The target is pantothenate kinase from Bacteroidales.

Target sequence: MVSMGTGTSFVRVEGDKIQHIGGIGVGGGTLQGLSRLLLKTQDIHRIAEMGAKGDITNINLQIQDICNKPLPDLPLDATASNFGKADGNASVEDIAIGIIHMVLQSIGQAAYLASLNSTITDFVLIGNLTQLPQCRPIFSRMEEMYRVRFIIPSHAEYCTAIGAALTHTANQ

Starting minibinder: SDEPFVRIIYVLMKEKGDKVREYLREKATLEEAKLYYIVLESLYEQFKEDEEYKEGLELAMDIVKEVIEEKEQ

Predicted structure:
Amino acid sequence: MVSMGTGTSFVRVEGDKIQHIGGIGVGGGTLQGLSRLLLKTQDIHRIAEMGAKGDITNINLQIQDICNKPLPDLPLDATASNFGKADGNASVEDIAIGIIHMVLQSIGQAAYLASLNSTITDFVLIGNLTQLPQCRPIFSRMEEMYRVRFIIPSHAEYCTAIGAALTHTANQ
Amino acid sequence: SDEPFVRIIYVLMKEKGDKVREYLREKATLEEAKLYYIVLESLYEQFKEDEEYKEGLELAMDIVKEVIEEKEQ
């Protein structure tokens, strides 16, 4: 389980065993904080609207920007550096999609790396960030890259406190 | 599919239901608890034909209902 609250927590469930495996300081709080500073809004719906009009190729450095030839098992449109093309002329729409990609990609990659010594290939995503229209497409791309599944249950955006309860009790 | 999430709920309620209750009493608002109950009811209607998932969802709904009643008093 991946609980995307202010930060993000990871809970492993295997049979009857529940284990808190860790967390990262990237989540909804990061999205809102950067959006307040750079977009002058913390409204997730407004951030999503701005992001829908943005072009990620204007803000992120991609593999195709640094390699002349395709690399094995590395898509040319994969992120080489979040905000690696950013400058003082970046549009608010490009900044919005950049923040969304950085936050969601950081979460998905951390979940994947946390699972490398296990048989877990299914990740349940919950929390406020799941209401982003960009959430499904961005995680679907990571499913392809990592050969895993990111599952967004019904009403996942309302499950933040259930996720916090799961994280808290897994530590006990 | 919601099944992987319902399985997580089942395991959590069965193994640590008392700690979930304590957490919700301390940290959830009344409005949050009511929202969680609505979410759990939706999952229950989808999975009530599976006896294990039904059991886990009933346990979760009972805990949340108890917390709601306490906060309303």

All structures and effects here are computed rather than measured, with each outcome drawn from a comparison of predicted interfaces.

## Mutant 1: D2N/F5Y/L35Q

The predicted effect of D2N/F5Y/L35Q is negative. In the starting binder, Asp2 hydrogen-bonds to the target's Ser154, Phe5 lies against its Val124, Ile126, Pro153 and Cys159, and Leu35 on the second helix rests on its Tyr158. The mutant cannot be placed reliably, so I have no new contacts to read. Adding polar groups at two hydrophobic contacts may be costly, but the edits cannot be separated. The starting design remains the current lead.

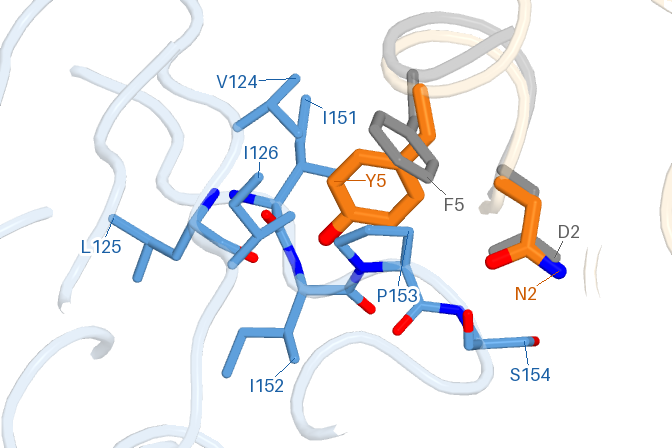
F5Y and D2N, overlaid on the starting pose near the target's Val124, Ile126, Pro153 and Ser154, with old side chains gray, new ones orange and target residues blue. The close-ups each come from a single predicted structure, whose polar contacts are dashed; the text counts only contacts that most of the models share.

## Mutant 2: E15Y/Y36V/Q46T

With E15Y/Y36V/Q46T, predicted affinity falls. The binder's Glu15 sits close to the like-charged Asp16 of the target, Tyr36 meets target Ile162, and Gln46 only grazes target Ser154. Removing the charge clash sounds helpful, but valine may be too short to replace the ring at 36. With the binding mode uncertain, that remains a guess.

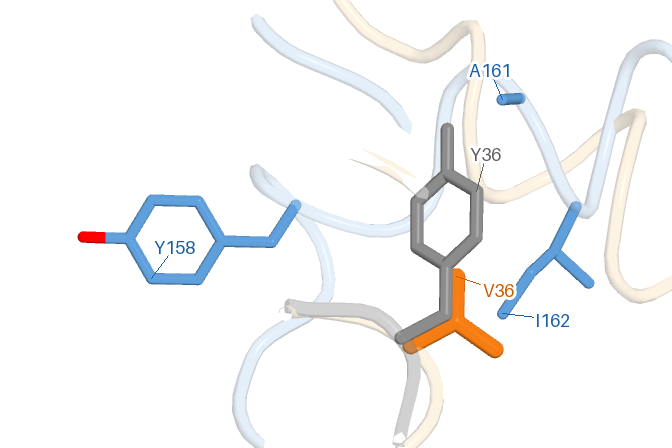
Y36V, overlaid on the starting pose beside the target's Tyr158, Ala161 and Ile162.

## Mutant 3: P4N/S42N

P4N/S42N is predicted to be deleterious. Pro4, early in the binder's first helix, leans on Ile151 in a target strand, while Ser42 hardly reaches target His155. No dependable arrangement emerges for the mutant. Asparagine plausibly makes a poorer partner for isoleucine than the nonpolar proline ring does.

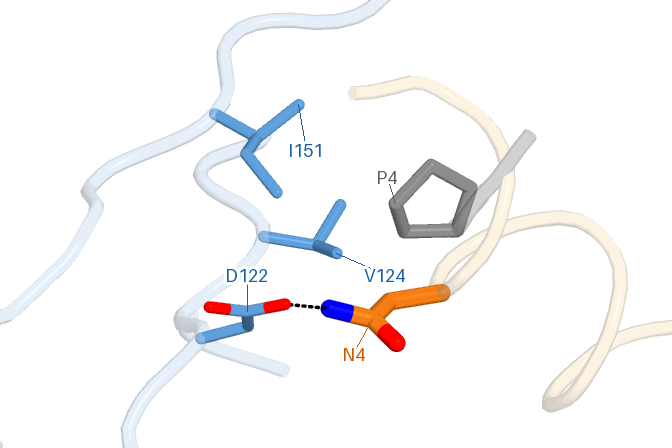
P4N near the target's Asp122, Val124 and Ile151.

## Mutant 4: E15L/Y23L

E15L/Y23L gives a predicted loss. The binder's Tyr23 covers Ala164, Ala165 and His168 on a target helix, where small alanines leave room for a broad ring. Leucine may cover that patch less well, outweighing any relief from removing the acid at binder position 15, though the mutant's placement is too doubtful to check.

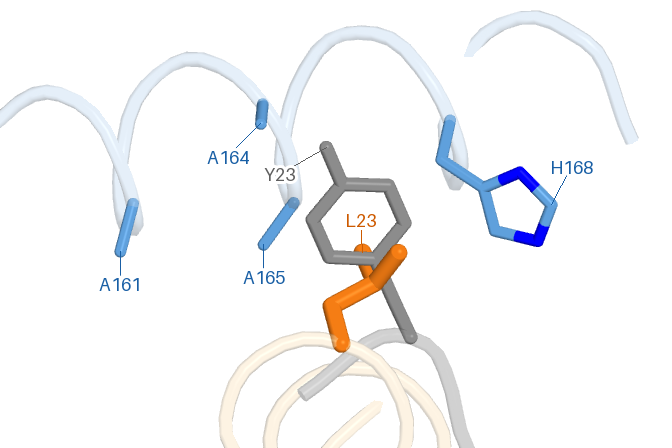
Y23L facing the target's Ala161, Ala164, Ala165 and His168.

## Mutant 5: I8M/L12M/Q46R

For I8M/L12M/Q46R, the predicted effect is negative. The binder's Ile8 nestles among target Met1, Val13, Val124 and Leu166, and Leu12 adjoins target Ile18 and Leu166. Methionine keeps the hydrophobic character but is more flexible, which could loosen the fit. The complex is poorly defined, and the peripheral arginine may also contribute.

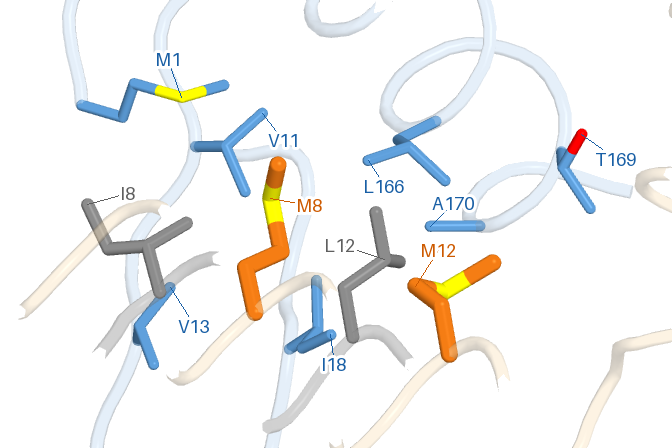
I8M and L12M near the target's Met1, Val13, Ile18 and Leu166.

## Mutant 6: F5Y/R7L

Predicted affinity drops with F5Y/R7L. The binder's Arg7 only brushes target Gly15, and the mutant yields no trustworthy geometry. Both mutants carrying Tyr5 lose ground, so I suspect the hydroxyl is unwelcome on the nonpolar surface around target Val124 and Ile126, although it is never tested alone.

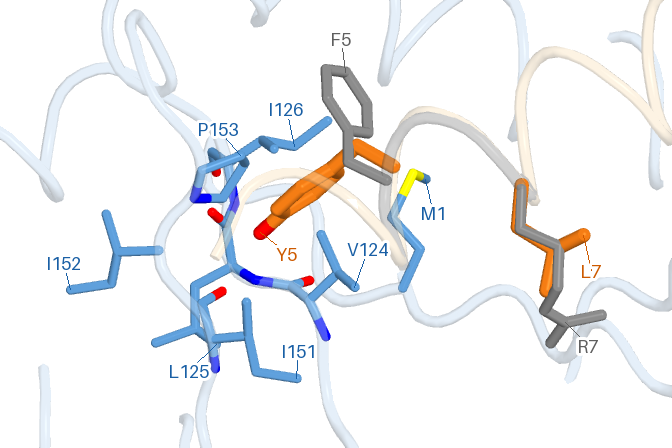
F5Y and R7L, overlaid on the starting pose near the target's Met1, Val124, Ile126 and Pro153.

## Mutant 7: V11I/Y36V/Q46L

The combination V11I/Y36V/Q46L is predicted to be deleterious. The binder's Val11 fits against target Val13, Asp16 and Ile18, where an extra carbon might cause crowding. This mutant also shares Y36V with mutant 2 and likewise finds no convincing position. Both alter Gln46 too, so the valine at 36 is only a suspect.

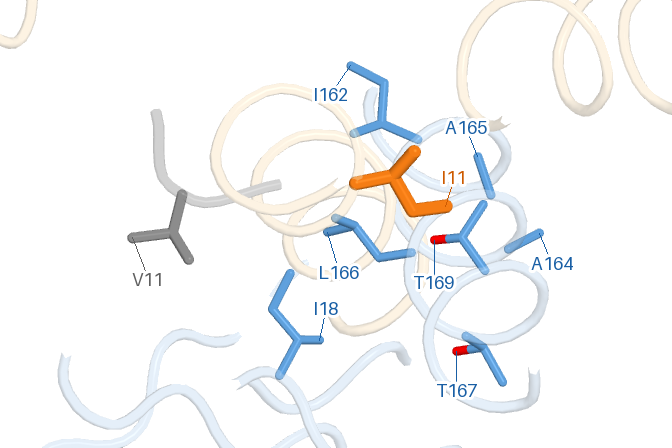
V11I, overlaid on the starting pose with the target's Ile18, Ile162, Ala165, Leu166 and Thr169.

## Mutant 8: K19E/Y36F

K19E/Y36F brings a large predicted gain. The binder's Phe36 keeps the contact tyrosine made with target Ile162 and adds Cys159. At binder position 19, lysine lay against target Thr169, whereas glutamate only skims Thr169 and Gln172.

Elsewhere, the binder's Leu24 and Glu32 now meet target Ala161, while Ile8 loses target Leu166 and Lys16 gives up its hydrogen bond to the target's Thr169 backbone. My reading is that a ring without a hydroxyl seats better on this hydrophobic helix, but the charge reversal could matter as well. Both edits are carried forward in the current lead.

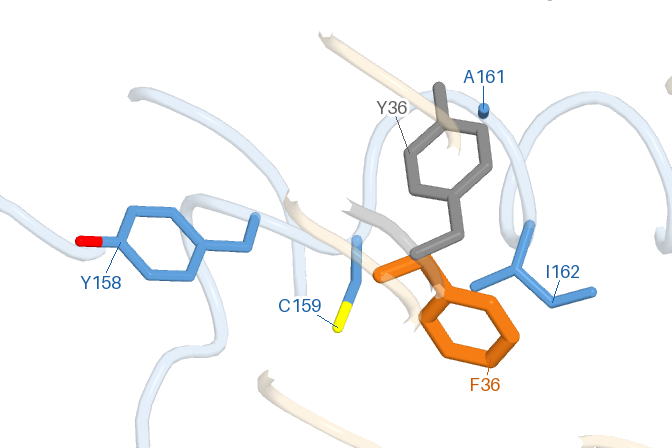
Y36F against the target's Tyr158, Cys159, Ala161 and Ile162.

## Mutant 9: Y23F/S42D

Y23F/S42D is predicted to be neutral. The binder's Phe23 covers target Ala164, Ala165 and His168 just as tyrosine did, suggesting that the hydroxyl is dispensable. Asp42 makes fuller contact with target His155 than serine did, but Asp2 loses its hydrogen bond to the target's Ser154 backbone. These changes may offset each other, and neither edit is kept.

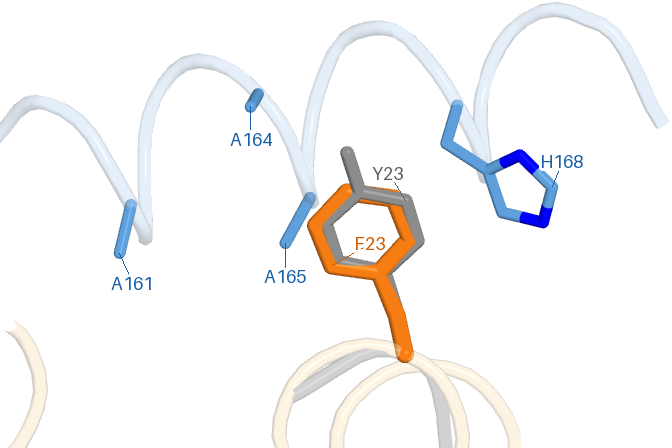
Y23F beside the target's Ala161, Ala164, Ala165 and His168.

## Mutant 10: E15R/L35G

With E15R/L35G, predicted affinity declines. Arginine removes the binder's charge clash with target Asp16, yet makes only glancing contact with Asp16 and Ile18. Gly35 all but abandons target Tyr158. The binder's Ile38 picks up target His155, but Phe36 loses target Cys159 and Asp2 loses a hydrogen bond to target Ser154. Glycine seems the likelier cause, since it removes a hydrophobic side chain and tends to destabilize helices.

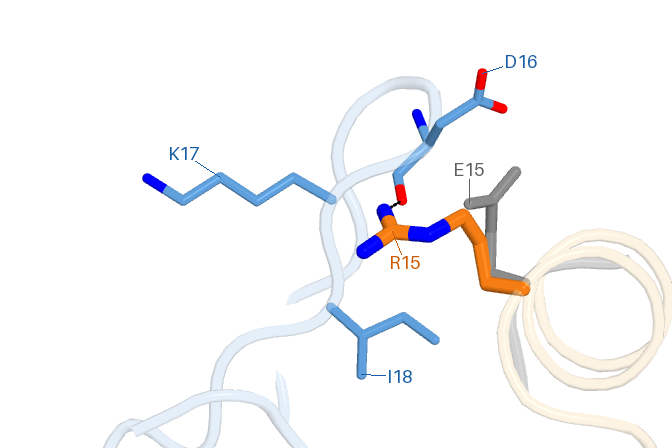
E15R near the target's Asp16, Lys17 and Ile18.

## Mutant 11: E15R/Y23F/L24F

The predicted effect of E15R/Y23F/L24F is positive. The binder's Phe24 extends beyond target Ala161, which leucine already touched, to Ile162. Phe23 preserves the tyrosine's contacts, and Arg15 again replaces the repulsive acid while staying at the fringe of target Asp16 and Ile18. The binder's Leu12 slips off target Ile18.

Wider aromatic coverage and better electrostatics are both plausible explanations, and neither is isolated. This mutant becomes the current lead, with all three edits retained.

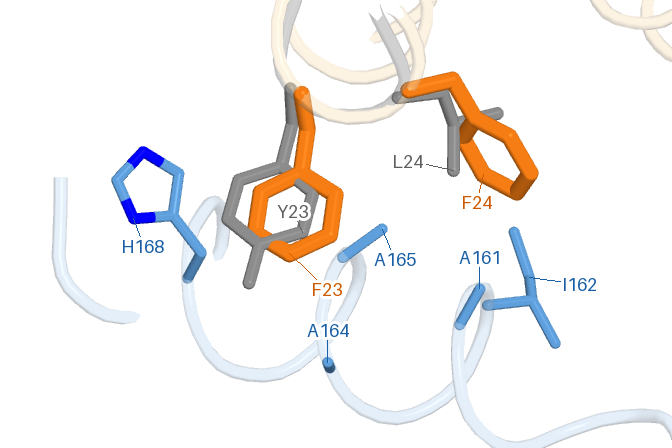
Y23F and L24F along the target's Ala161, Ile162, Ala164, Ala165 and His168.

## Mutant 12: F5L/L35G/S42D

F5L/L35G/S42D produces a predicted loss. In the current lead, the binder's Phe5 spans target Met1, Val124, Ile126, Pro153 and Cys159, and leucine retains only Pro153. Gly35 scarcely reaches target Tyr158, and the neighboring Ile38 and Val39 lose that ring as well. The binder's Glu32 leaves target Ala161. Asp42 settles against target His155, apparently without making up for the thinner packing.

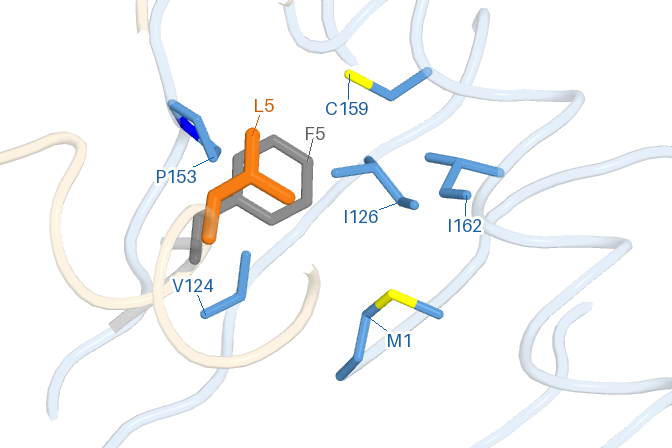
F5L among the target's Met1, Val124, Ile126, Pro153, Cys159 and Ile162.

## Mutant 13: F5L/S42D

F5L/S42D leaves predicted affinity essentially unchanged. Again the binder's Leu5 touches only target Pro153, Asp42 meets target His155, and Glu32 loses target Ala161, while Asp2 gains contact with target Ser154. The contacts don't readily explain why shrinking Phe5 costs so little.

This mutant differs from the preceding one only in keeping Leu35, which pins that predicted loss on L35G in this background. The current lead stands.

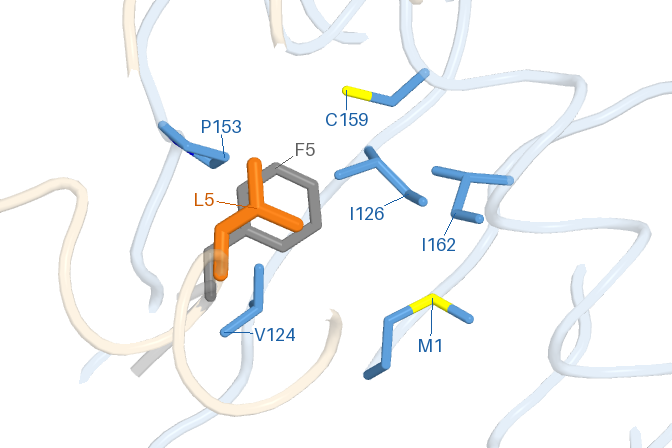
F5L facing the target's Val124, Ile126, Pro153 and Cys159.

## Mutant 14: F5W/F36L

Predicted affinity falls sharply with F5W/F36L. The two binder phenylalanines it replaces both touch target Cys159, one from each helix, and the mutant has no credible docked arrangement. Tryptophan may be too bulky at 5, while leucine at 36 may fail to fill the ring's place against target Ile162. Either or both could be responsible.

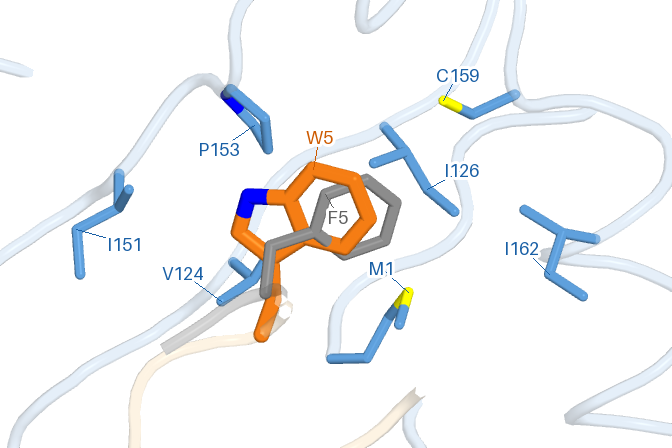
F5W, overlaid on the current lead's pose near the target's Met1, Val124, Ile126, Pro153 and Cys159.

## Mutant 15: R15Q/F24L/L35G

R15Q/F24L/L35G is predicted to be strongly deleterious. The binder's Gln15 comes closer to target Asp16 than arginine did and hydrogen-bonds to its backbone. However, Leu24 retains target Ala161 without Ile162, and Gly35 nearly loses target Tyr158. The binder's Asp2 also drops a hydrogen bond to target Ser154, and Phe5 parts from target Met1. The new bond at the edge appears unable to compensate for reduced packing along the target helix.

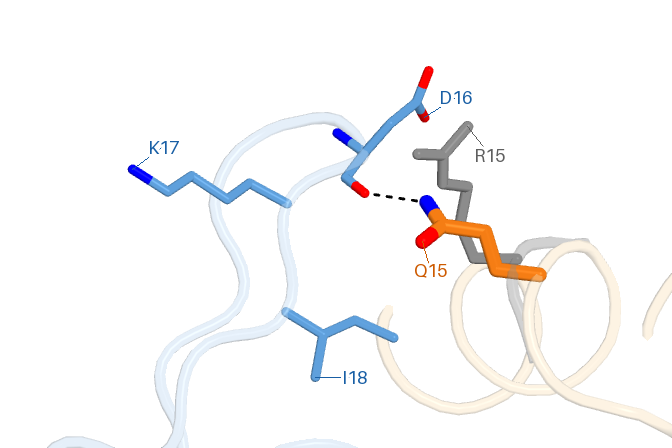
R15Q beside the target's Asp16, Lys17 and Ile18.

## What the predictions favor

The best design is mutant 11, which carries E15R/K19E/Y23F/L24F/Y36F relative to the start. It has a confidently modelled interface and a large predicted gain overall.

Final sequence: SDEPFVRIIYVLMKRKGDEVREFFREKATLEEAKLFYIVLESLYEQFKEDEEYKEGLELAMDIVKEVIEEKEQ

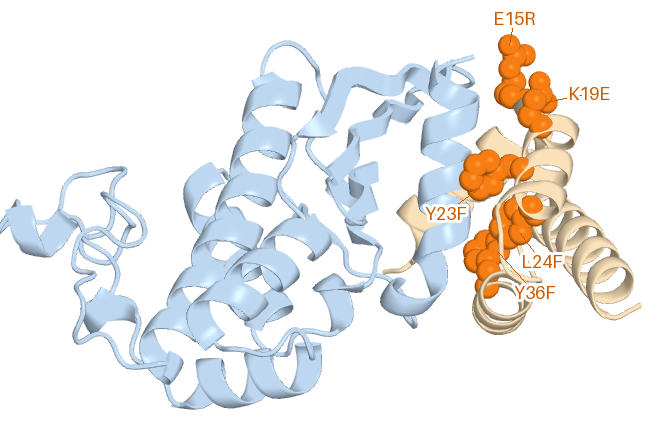
The final complex, with the target pale blue, the binder pale orange and side chains that differ from the start as orange spheres.

The predictions favor broad hydrophobic coverage of the target helix from Tyr158 to Thr169. The best binder puts phenylalanine at 36 against target Cys159 and Ile162, at 24 against Ala161 and Ile162, and at 23 over Ala164, Ala165 and His168, where tyrosine also seems acceptable. Leu35 on target Tyr158 has the most direct support, and Ile38 and Val39 join it there.

On the binder's first helix, Pro4, Phe5, Ile8, Val11 and Leu12 supply nonpolar surface, mostly toward the target's strands. Position 5 appears to accept phenylalanine or, alongside S42D, leucine. At the margins, the binder's Asp2 hydrogen-bonds to target Ser154 and Arg7 to the target's Gly15 backbone. Arg15 avoids placing an acid beside target Asp16, and Glu19 lies on target Thr169, though neither has a separately established benefit.

Glycine at binder position 35 is the clearest thing to avoid. More tentatively, since they come only in combinations, the predictions disfavor tyrosine or tryptophan at 5, methionines at 8 and 12, and aliphatic replacements for the rings at 23, 24 and 36.